Q: The target is the CRISPR-associated endoribonuclease Cas2 from an unclassified Nitrospirota bacterium, and the binder is an antibody Fv.

Target sequence: MLYMVCYDIGDDGRRREIQKVLEGYGSRVQYSVFDCEMSDLQYRRLREEILCRLNEAEDSVRFYPLCSACSRRIDAAGTGCIAEDDGFFMV

Starting design: VH: EVQLVESGGGLVQPGGSLRLSCAASGFTFDDYEIHWVRQAPGKGLEWVASITPSDGSTSYADSVKGRFTISADTSKNTAYLQMNSLRAEDTAVYYCARLGDYFSGGYTPLYFDYWGQGTLVTVSS VL: DIQMTQSPSSLSASVGDRVTITCRASQSIFDYRLAWYQQKPGKAPKLLIYSASRLQSGVPSRFSGSRSGTDFTLTISSLQPEDFATYYCQQIWKIDRATFGQGTKVELK

Here is the predicted structure of the unmutated complex.
Amino acid sequence: MLYMVCYDIGDDGRRREIQKVLEGYGSRVQYSVFDCEMSDLQYRRLREEILCRLNEAEDSVRFYPLCSACSRRIDAAGTGCIAEDDGFFMV
Amino acid sequence: EVQLVESGGGLVQPGGSLRLSCAASGFTFDDYEIHWVRQAPGKGLEWVASITPSDGSTSYADSVKGRFTISADTSKNTAYLQMNSLRAEDTAVYYCARLGDYFSGGYTPLYFDYWGQGTLVTVSS
Amino acid sequence: DIQMTQSPSSLSASVGDRVTITCRASQSIFDYRLAWYQQKPGKAPKLLIYSASRLQSGVPSRFSGSRSGTDFTLTISSLQPEDFATYYCQQIWKIDRATFGQGTKVELK
């Protein structure tokens, strides 16, 4: 299942650690947004690793599961667009 | 006792098909990823594919994508590797392995803790 | 993709020698996603070390693992006759891209 993972981390050190964890599960598509294609087991591993690194008073993280139908309807524009073979981008 | 037993290896012509089985016992099958790792004669280990039996999610190495299909039957505690359009470079011993994990202080170590004995696939004219 | 470059590709050693095998990752990875395996001829690989430095149950204490940057090291402090085998490092930091080093064969003499 595709997950969109969005985060707001106050501390630079914690943010770099969380980004490195997320790089193991997916790709960064915006400054604080990752797309992660994961199984249920992989999602549980990611969630545990992220939550153990948060400062609950300063930080937030959201995990948005996207079904196949919803993920195919993602609309992207600008420089962070989804790459396509025919070169169409929404700018 | 954790056991993985591969079967279904043999001699096949290029372009042919073969189905490997990995029978698992001694653990809760749905709690673990099952992986296939192959080793060409005299060569190193190469990861091939994985499945998460609990939700059917799969992953493939680029060298086999579109030709191989991994599947699982949770009622039989068995993973399968369907190999189509076989090539000479697919000749190898095929191992199935369990991906072990445990959570420790914000870390999830991943490693292949149990391996089957392997089954030989030979692709030759 | 993360490449694991293992060195040396082979070595000869005597019983009692200290043996060191190095595996270099092509980029920074977490050490808890790095493992070492031993494989004897005609046998399946056997897990020796997980999390770069932790011994699997039943593995002798002469085996140890360490990290310096992107270099991971397997050390056998005093080689025994049963340690002549091929050794592989393996990473699975990215969940869809497990990769192995090419192996190091440890031979008698």
């Amino acid at each position: 299942m595709l997950y969109m993972v969005c985060y707001d981390i106050g501390d630079d050190g914690r943010r770099r650690e969380i980004q490195k964890v997320l790089e193991g599960y997916g790709s960064r598509v915006q400054y604080s947004v990752f797309d992660c294609e994961m199984s249920d087991l992989q999602y549980r591993r990611l969630r545990e690793e992220i939550l153990c690194r948060l400062n609950e008073a300063e930080d937030s993280v959201r995990f948005y599961p996207l079904c196949s139908a919803c993920s195919r309807r993602i609309d992207a524009a600008g420089t962070g667009c989804i790459a396509e073979d025919d070169g169409f981008f929404m700018v | 006792e954790v056991q993985l037993v591969e079967s279904g290896g043999g001699l096949v012509q290029p372009g042919g098909s073969l189905r490997l089985s990995c029978a698992a016992s001694g653990f809760t099958f749905d709690d673990y990823e099952i992986h296939w790792v192959r080793q060409a004669p005299g060569k190193g280990l190469e990861w091939v594919a994985s499945i998460t039996p609990s939700d059917g999610s799969t992953s493939y190495a680029d060298s086999v994508k579109g030709r191989f299909t991994i599947s699982a039957d949770t009622s039989k505690n068995t993973a399968y590797l369907q190999m189509n359009s076989l090539r000479a470079e697919d000749t190898a011993v095929y191992y199935c392995a369990r991906l072990g994990d445990y959570f420790s202080g914000g870390y999830t170590p991943l490693y292949f803790d149990y391996w089957g004995q392997g089954t030989l696939v030979t692709v030759s004219s | 993709d993360i490449q694991m470059t293992q060195s040396p590709s082979s070595l000869s050693a005597s019983v009692g020698d200290r043996v060191t095998i190095t595996c270099r990752a092509s980029q920074s990875i977490f050490d808890y996603r790095l493992a070492w395996y031993q494989q004897k001829p005609g046998k399946a690989p056997k897990l020796l070390i997980y999390s770069a430095s932790r011994l699997q149950s039943g593995v002798p204490s002469r085996f140890s693992g360490s990290r310096s940057g992107t270099d991971f090291t397997l050390t056998i402090s005093s080689l025994q006759p049963e340690d002549f085998a091929t050794y592989y490092c393996q990473q699975i930091w990215k969940i869809d891209r497990a990769t192995f080093g090419q192996g190091t064969k440890v031979e008698l003499k």

How does this design sit on the target?

A: Mostly against helices. H: and L: mark the antibody's heavy and light chains, each numbered sequentially; target residues have no prefix. The heavy chain covers S39 to R53, with H:E33 and H:D101 forming salt bridges to R45. The light chain covers K20 to Y25 and also reaches Q42 and E49. All structures and changes in binding described here are computed, and none has been checked by measurement.

Q: What does the first trial, H:F103Y + L:F30T, do?

A: H:F103 rests against E48 and C52, and L:F30 against K20 and V21. The variant is a far poorer predicted binder, with no reliable pose. Either the added hydroxyl or the lost ring could be responsible.

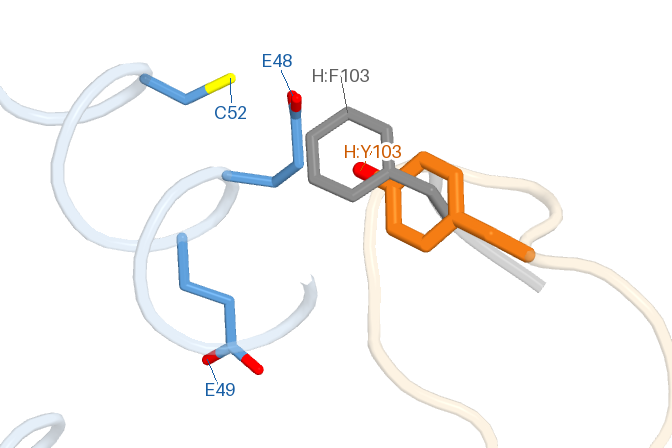
H:F103Y is overlaid on the earlier pose near E48, E49 and C52, with the old side chain gray, the new one orange and target residues blue. These views use one predicted model apiece and draw its polar contacts as dashes; the text counts only contacts that most of the models share.

Q: L:Y32 lies against E49 and hydrogen-bonds to it. What about L:Y32F?

A: The modelled interaction gets much weaker. Phenylalanine only grazes E49 and R53, and L:W93 loses its packing on K20, though H:Y107 gains some on R53. The hydroxyl probably anchors the ring to E49.

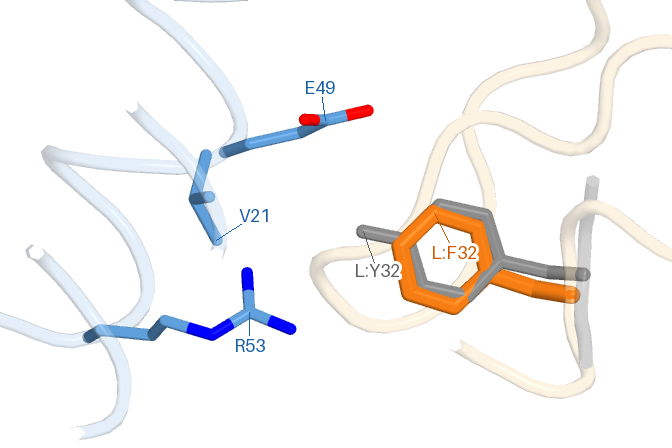
L:Y32F is shown with V21, E49 and R53.

Q: And H:S57D, where the serine touches S39?

A: It comes out far behind in the prediction and has no dependable pose. A negative charge may be unwelcome near the acidic E37 and D40.

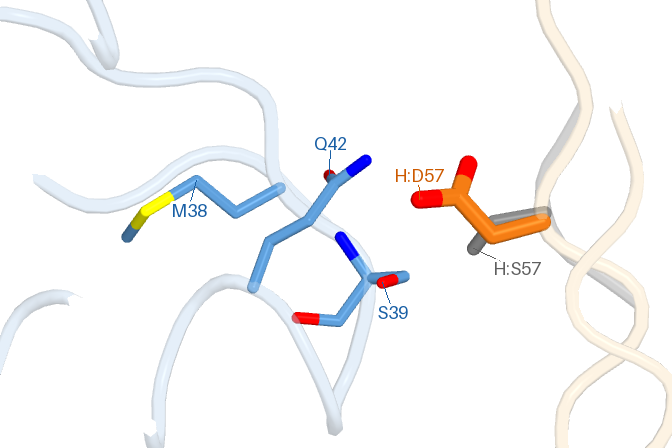
H:S57D is overlaid on the earlier pose beside M38, S39 and Q42.

Q: What happens with H:L99E + L:I95F?

A: H:L99 just brushes R45, while L:I95 sits against Y25 and Q42 and shares a backbone hydrogen bond with G24. This variant is much less likely to bind, by the model, and cannot be placed with confidence. A buried charge or a crowded ring might explain it, but the effects cannot be separated.

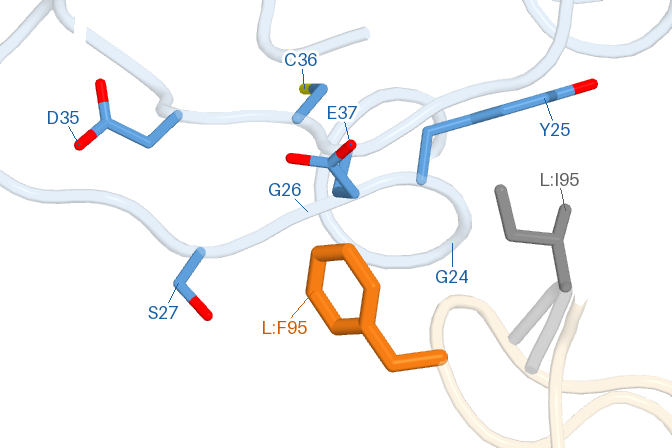
L:I95F is overlaid on the earlier pose near G24, Y25 and E37.

Q: H:L110 leans on R45. How does H:L110W fare?

A: It is a much poorer predicted binder, and its pose is uncertain. Tryptophan may be too bulky for the space around R45.

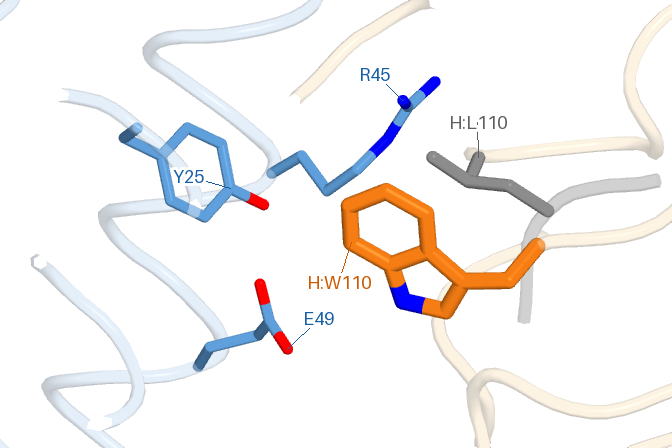
H:L110W is shown with Y25, R45 and E49.

Q: What about L:F30W, changing the ring that covers K20 and V21?

A: The prediction puts it far behind, without a trustworthy pose. Being aromatic is apparently not enough here; phenylalanine's size and shape seem to matter.

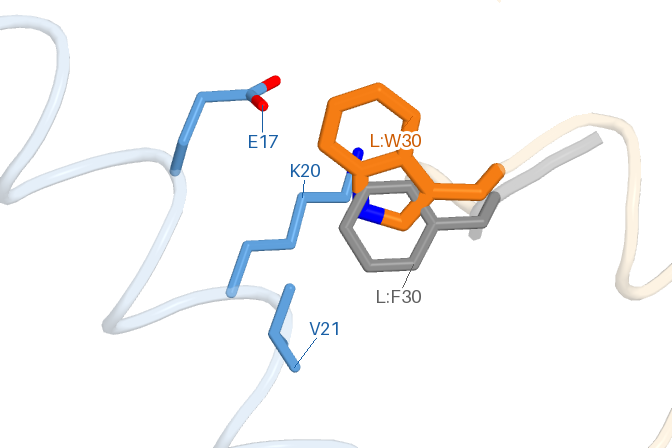
L:F30W is overlaid on the earlier pose by E17, K20 and V21.

Q: How does H:S57F + L:W93F compare?

A: H:S57 touches S39, and L:W93 lies across K20, E23 and G24. The pair comes out ahead in the prediction and becomes the best design so far. L:F93 keeps the same partners, while H:F57 spreads over E37, M38, S39 and Q42. H:T52 loses its hydrogen bond to S39, and H:D55 no longer presses against the like-charged D40. Broader packing and less repulsion plausibly help, though neither substitution can be credited alone.

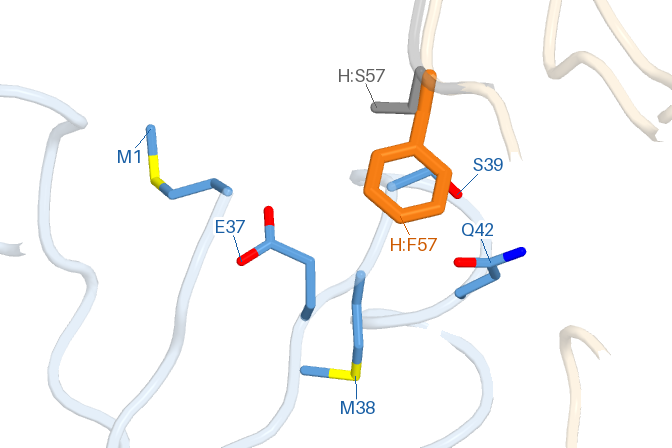
H:S57F is shown with E37, M38, S39 and Q42.

Q: With those kept, what does H:L99M do at the position that brushes R45?

A: The modelled interaction becomes far weaker. Methionine also hardly reaches R45, but hydrogen bonds vanish from H:G106 to R53, H:T108 to E49 and L:R33 to Y25, despite new contacts at K20 and G24. Leucine may support the shape of the CDR-H3 loop.

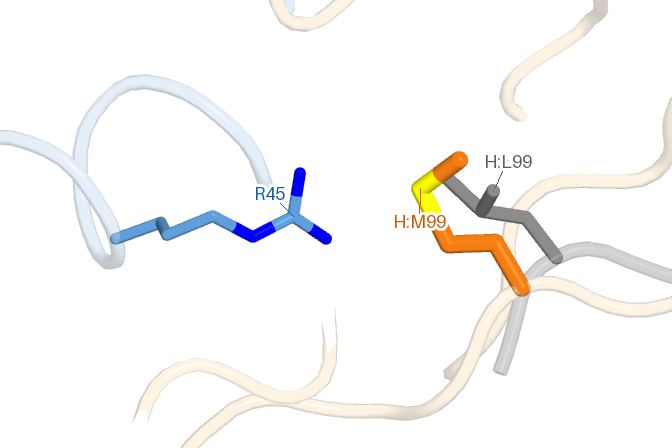
H:L99M is shown beside R45.

Q: L:D96 has no lasting contact with the target. What about L:D96N?

A: It is a better predicted binder and becomes the best design so far. Asparagine hydrogen-bonds to Q42 and the backbone of E37, while H:F57 gives up its contact with Q42. The amide can donate hydrogen bonds, unlike a carboxylate, and losing a negative charge near E37 probably helps too.

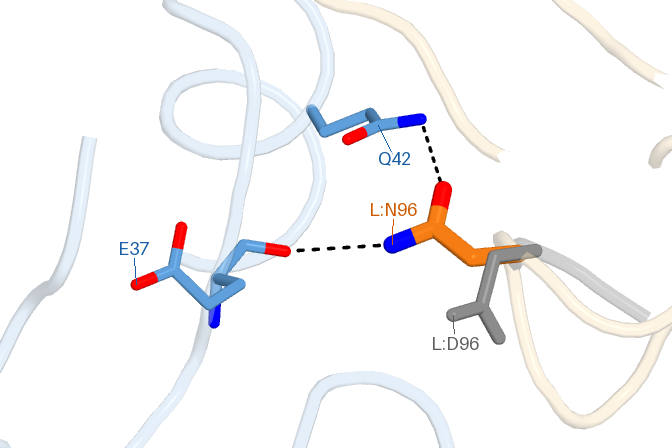
L:D96N is shown with E37 and Q42.

Q: And H:G106R, where the glycine's backbone hydrogen-bonds to R53?

A: Predicted binding is about the same, so glycine stays. Arginine keeps that bond, forms a salt bridge with E17, hydrogen-bonds to the C52 backbone and lies against C52 and R53. However, it brings a positive charge close to R53, and L:Y32 loses its packing on E49. The gains and costs may cancel.

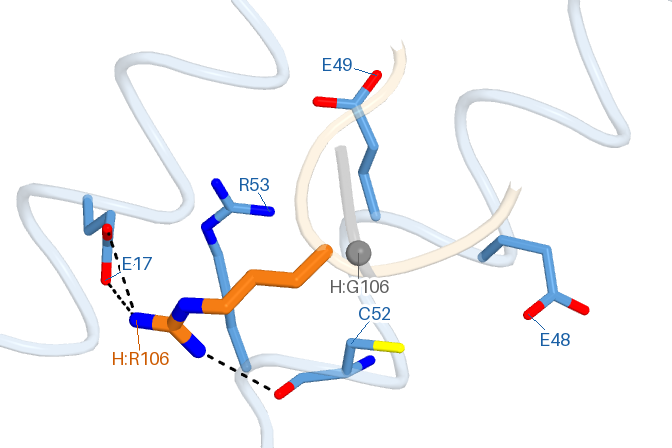
H:G106R is shown with E17, C52 and R53.

Q: What does H:T108E do?

A: At this stage, H:T108 hydrogen-bonds to Y25 and E49 and nestles against R45 and E49. With glutamate, the design is far less likely to bind, by the model. The new side chain holds no steady contact, and the bonds from H:G106 to R53 and L:R33 to Y25 disappear, despite some new contacts elsewhere. Repulsion from E49 probably displaces the loop.

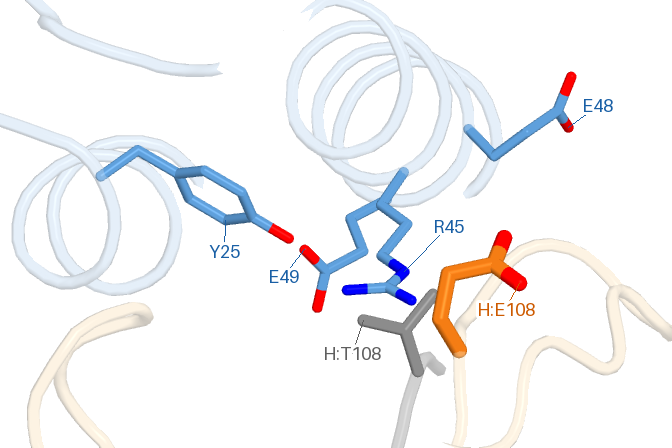
H:T108E is shown with Y25, R45 and E49.

Q: L:F93 covers K20, E23 and G24. How does L:F93T fare?

A: It falls far behind in the prediction. Threonine only skims G24, and L:S28 loses its hydrogen bond to K20. Tryptophan and phenylalanine both span this patch, so a broad ring seems necessary.

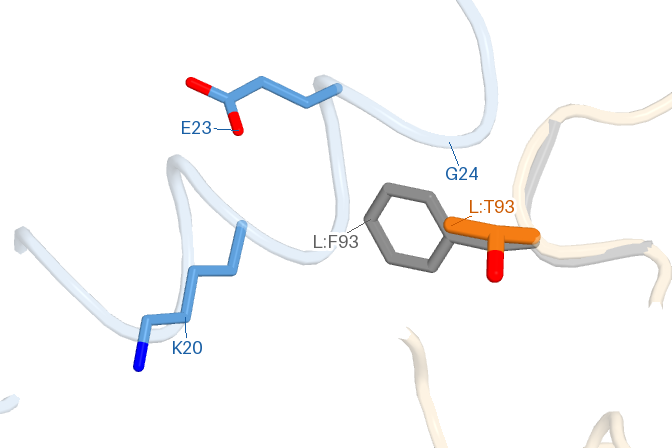
L:F93T is shown with K20, E23 and G24.

Q: What about H:Y107D, where the tyrosine scarcely reaches E49 and R53?

A: The modelled interaction is essentially unchanged, and tyrosine is kept. Aspartate forms a salt bridge with R53 but sits close to E49, so repulsion probably offsets the attraction.

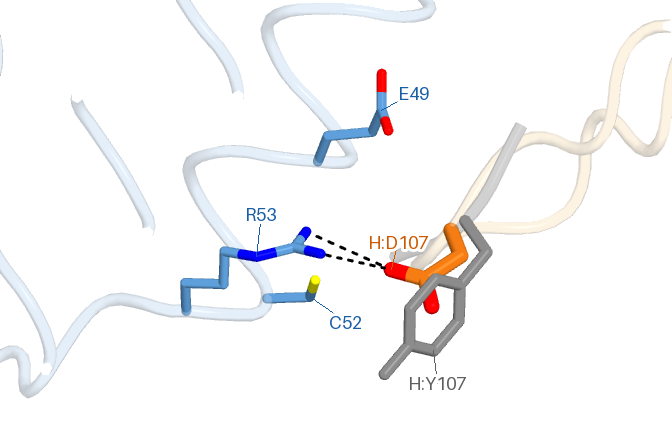
H:Y107D is shown with E49, C52 and R53.

Q: And L:F30K, again at the ring over K20 and V21?

A: The result is a far poorer predicted binder with no settled pose. Lysine may repel K20, and like the other replacements here, it probably cannot reproduce phenylalanine's fit.

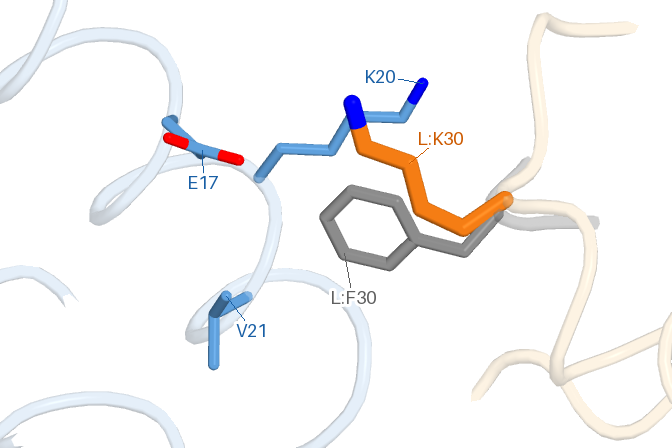
L:F30K is overlaid on the earlier pose by E17, K20 and V21.

Q: What happens with L:I95R?

A: Isoleucine fits against Y25 and Q42, with its backbone bonded to G24. With arginine, the modelled interaction is much weaker and no reliable pose emerges. The site probably suits a compact nonpolar side chain, and a positive charge near R45 may add to the cost.

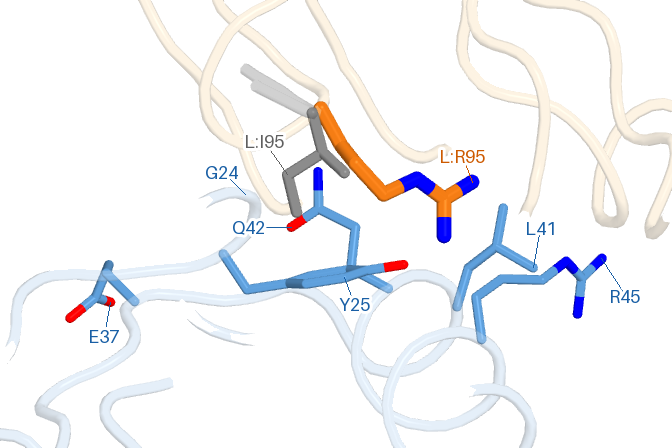
L:I95R is overlaid on the earlier pose among G24, Y25, Q42 and R45.

Q: L:I92 makes no persistent contact with the target. What does L:I92N do?

A: The design is more likely to bind, by the model, and becomes the best design so far. Asparagine makes no steady contact either, but L:Y32 gains a hydrogen bond to R53. The effect may be indirect, through loop positioning; the contacts do not show how.

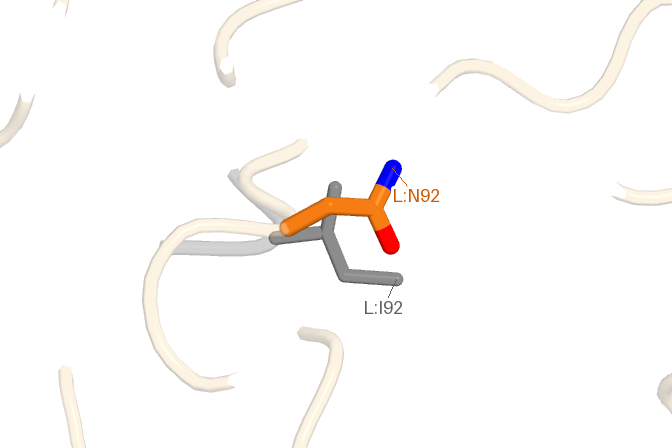
L:I92N is shown with no target residue close enough to draw.

Q: Which design is best overall?

A: The one carrying H:S57F + L:I92N + L:W93F + L:D96N. It is a far better predicted binder than the start, and its interface is modelled with confidence.

Final design: VH: EVQLVESGGGLVQPGGSLRLSCAASGFTFDDYEIHWVRQAPGKGLEWVASITPSDGFTSYADSVKGRFTISADTSKNTAYLQMNSLRAEDTAVYYCARLGDYFSGGYTPLYFDYWGQGTLVTVSS VL: DIQMTQSPSSLSASVGDRVTITCRASQSIFDYRLAWYQQKPGKAPKLLIYSASRLQSGVPSRFSGSRSGTDFTLTISSLQPEDFATYYCQQNFKINRATFGQGTKVELK

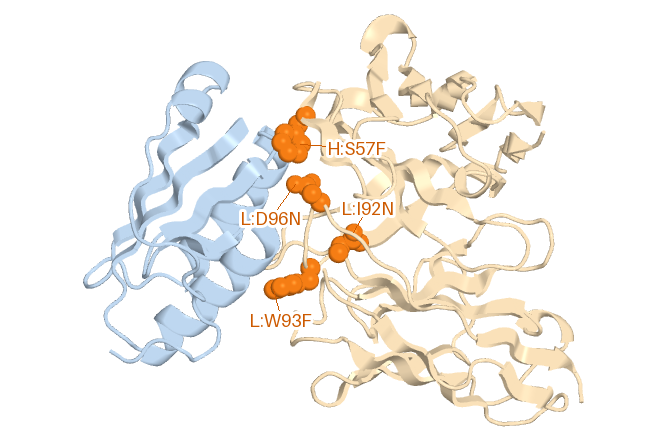
The final complex has the target in pale blue, the binder in pale orange and the changed side chains as orange spheres.

Q: What does this target want from a binder?

A: Around R45 and E49, the predictions favor matched charges and well-placed hydroxyls. H:E33 and H:D101 pair with R45, and L:R33 pairs with E49, which also takes hydrogen bonds from L:Y32 and H:T108. Leucine suits both H:L110, against R45, and the apparently supporting position H:L99.

Along K20 to Y25, they favor phenylalanine at L:F30, an aromatic ring at L:F93 and compact isoleucine at L:I95. From E37 to Q42, the preference is for neutral partners, namely the amide of L:N96 and probably the ring of H:F57. The polar L:N92 is favored even without direct contact.

The predictions argue against acids replacing H:F57 or H:T108, positive charges replacing L:F30 or L:I95, and larger rings at L:F30 or H:L110. New salt bridges bring no predicted gain here when they also put like charges side by side.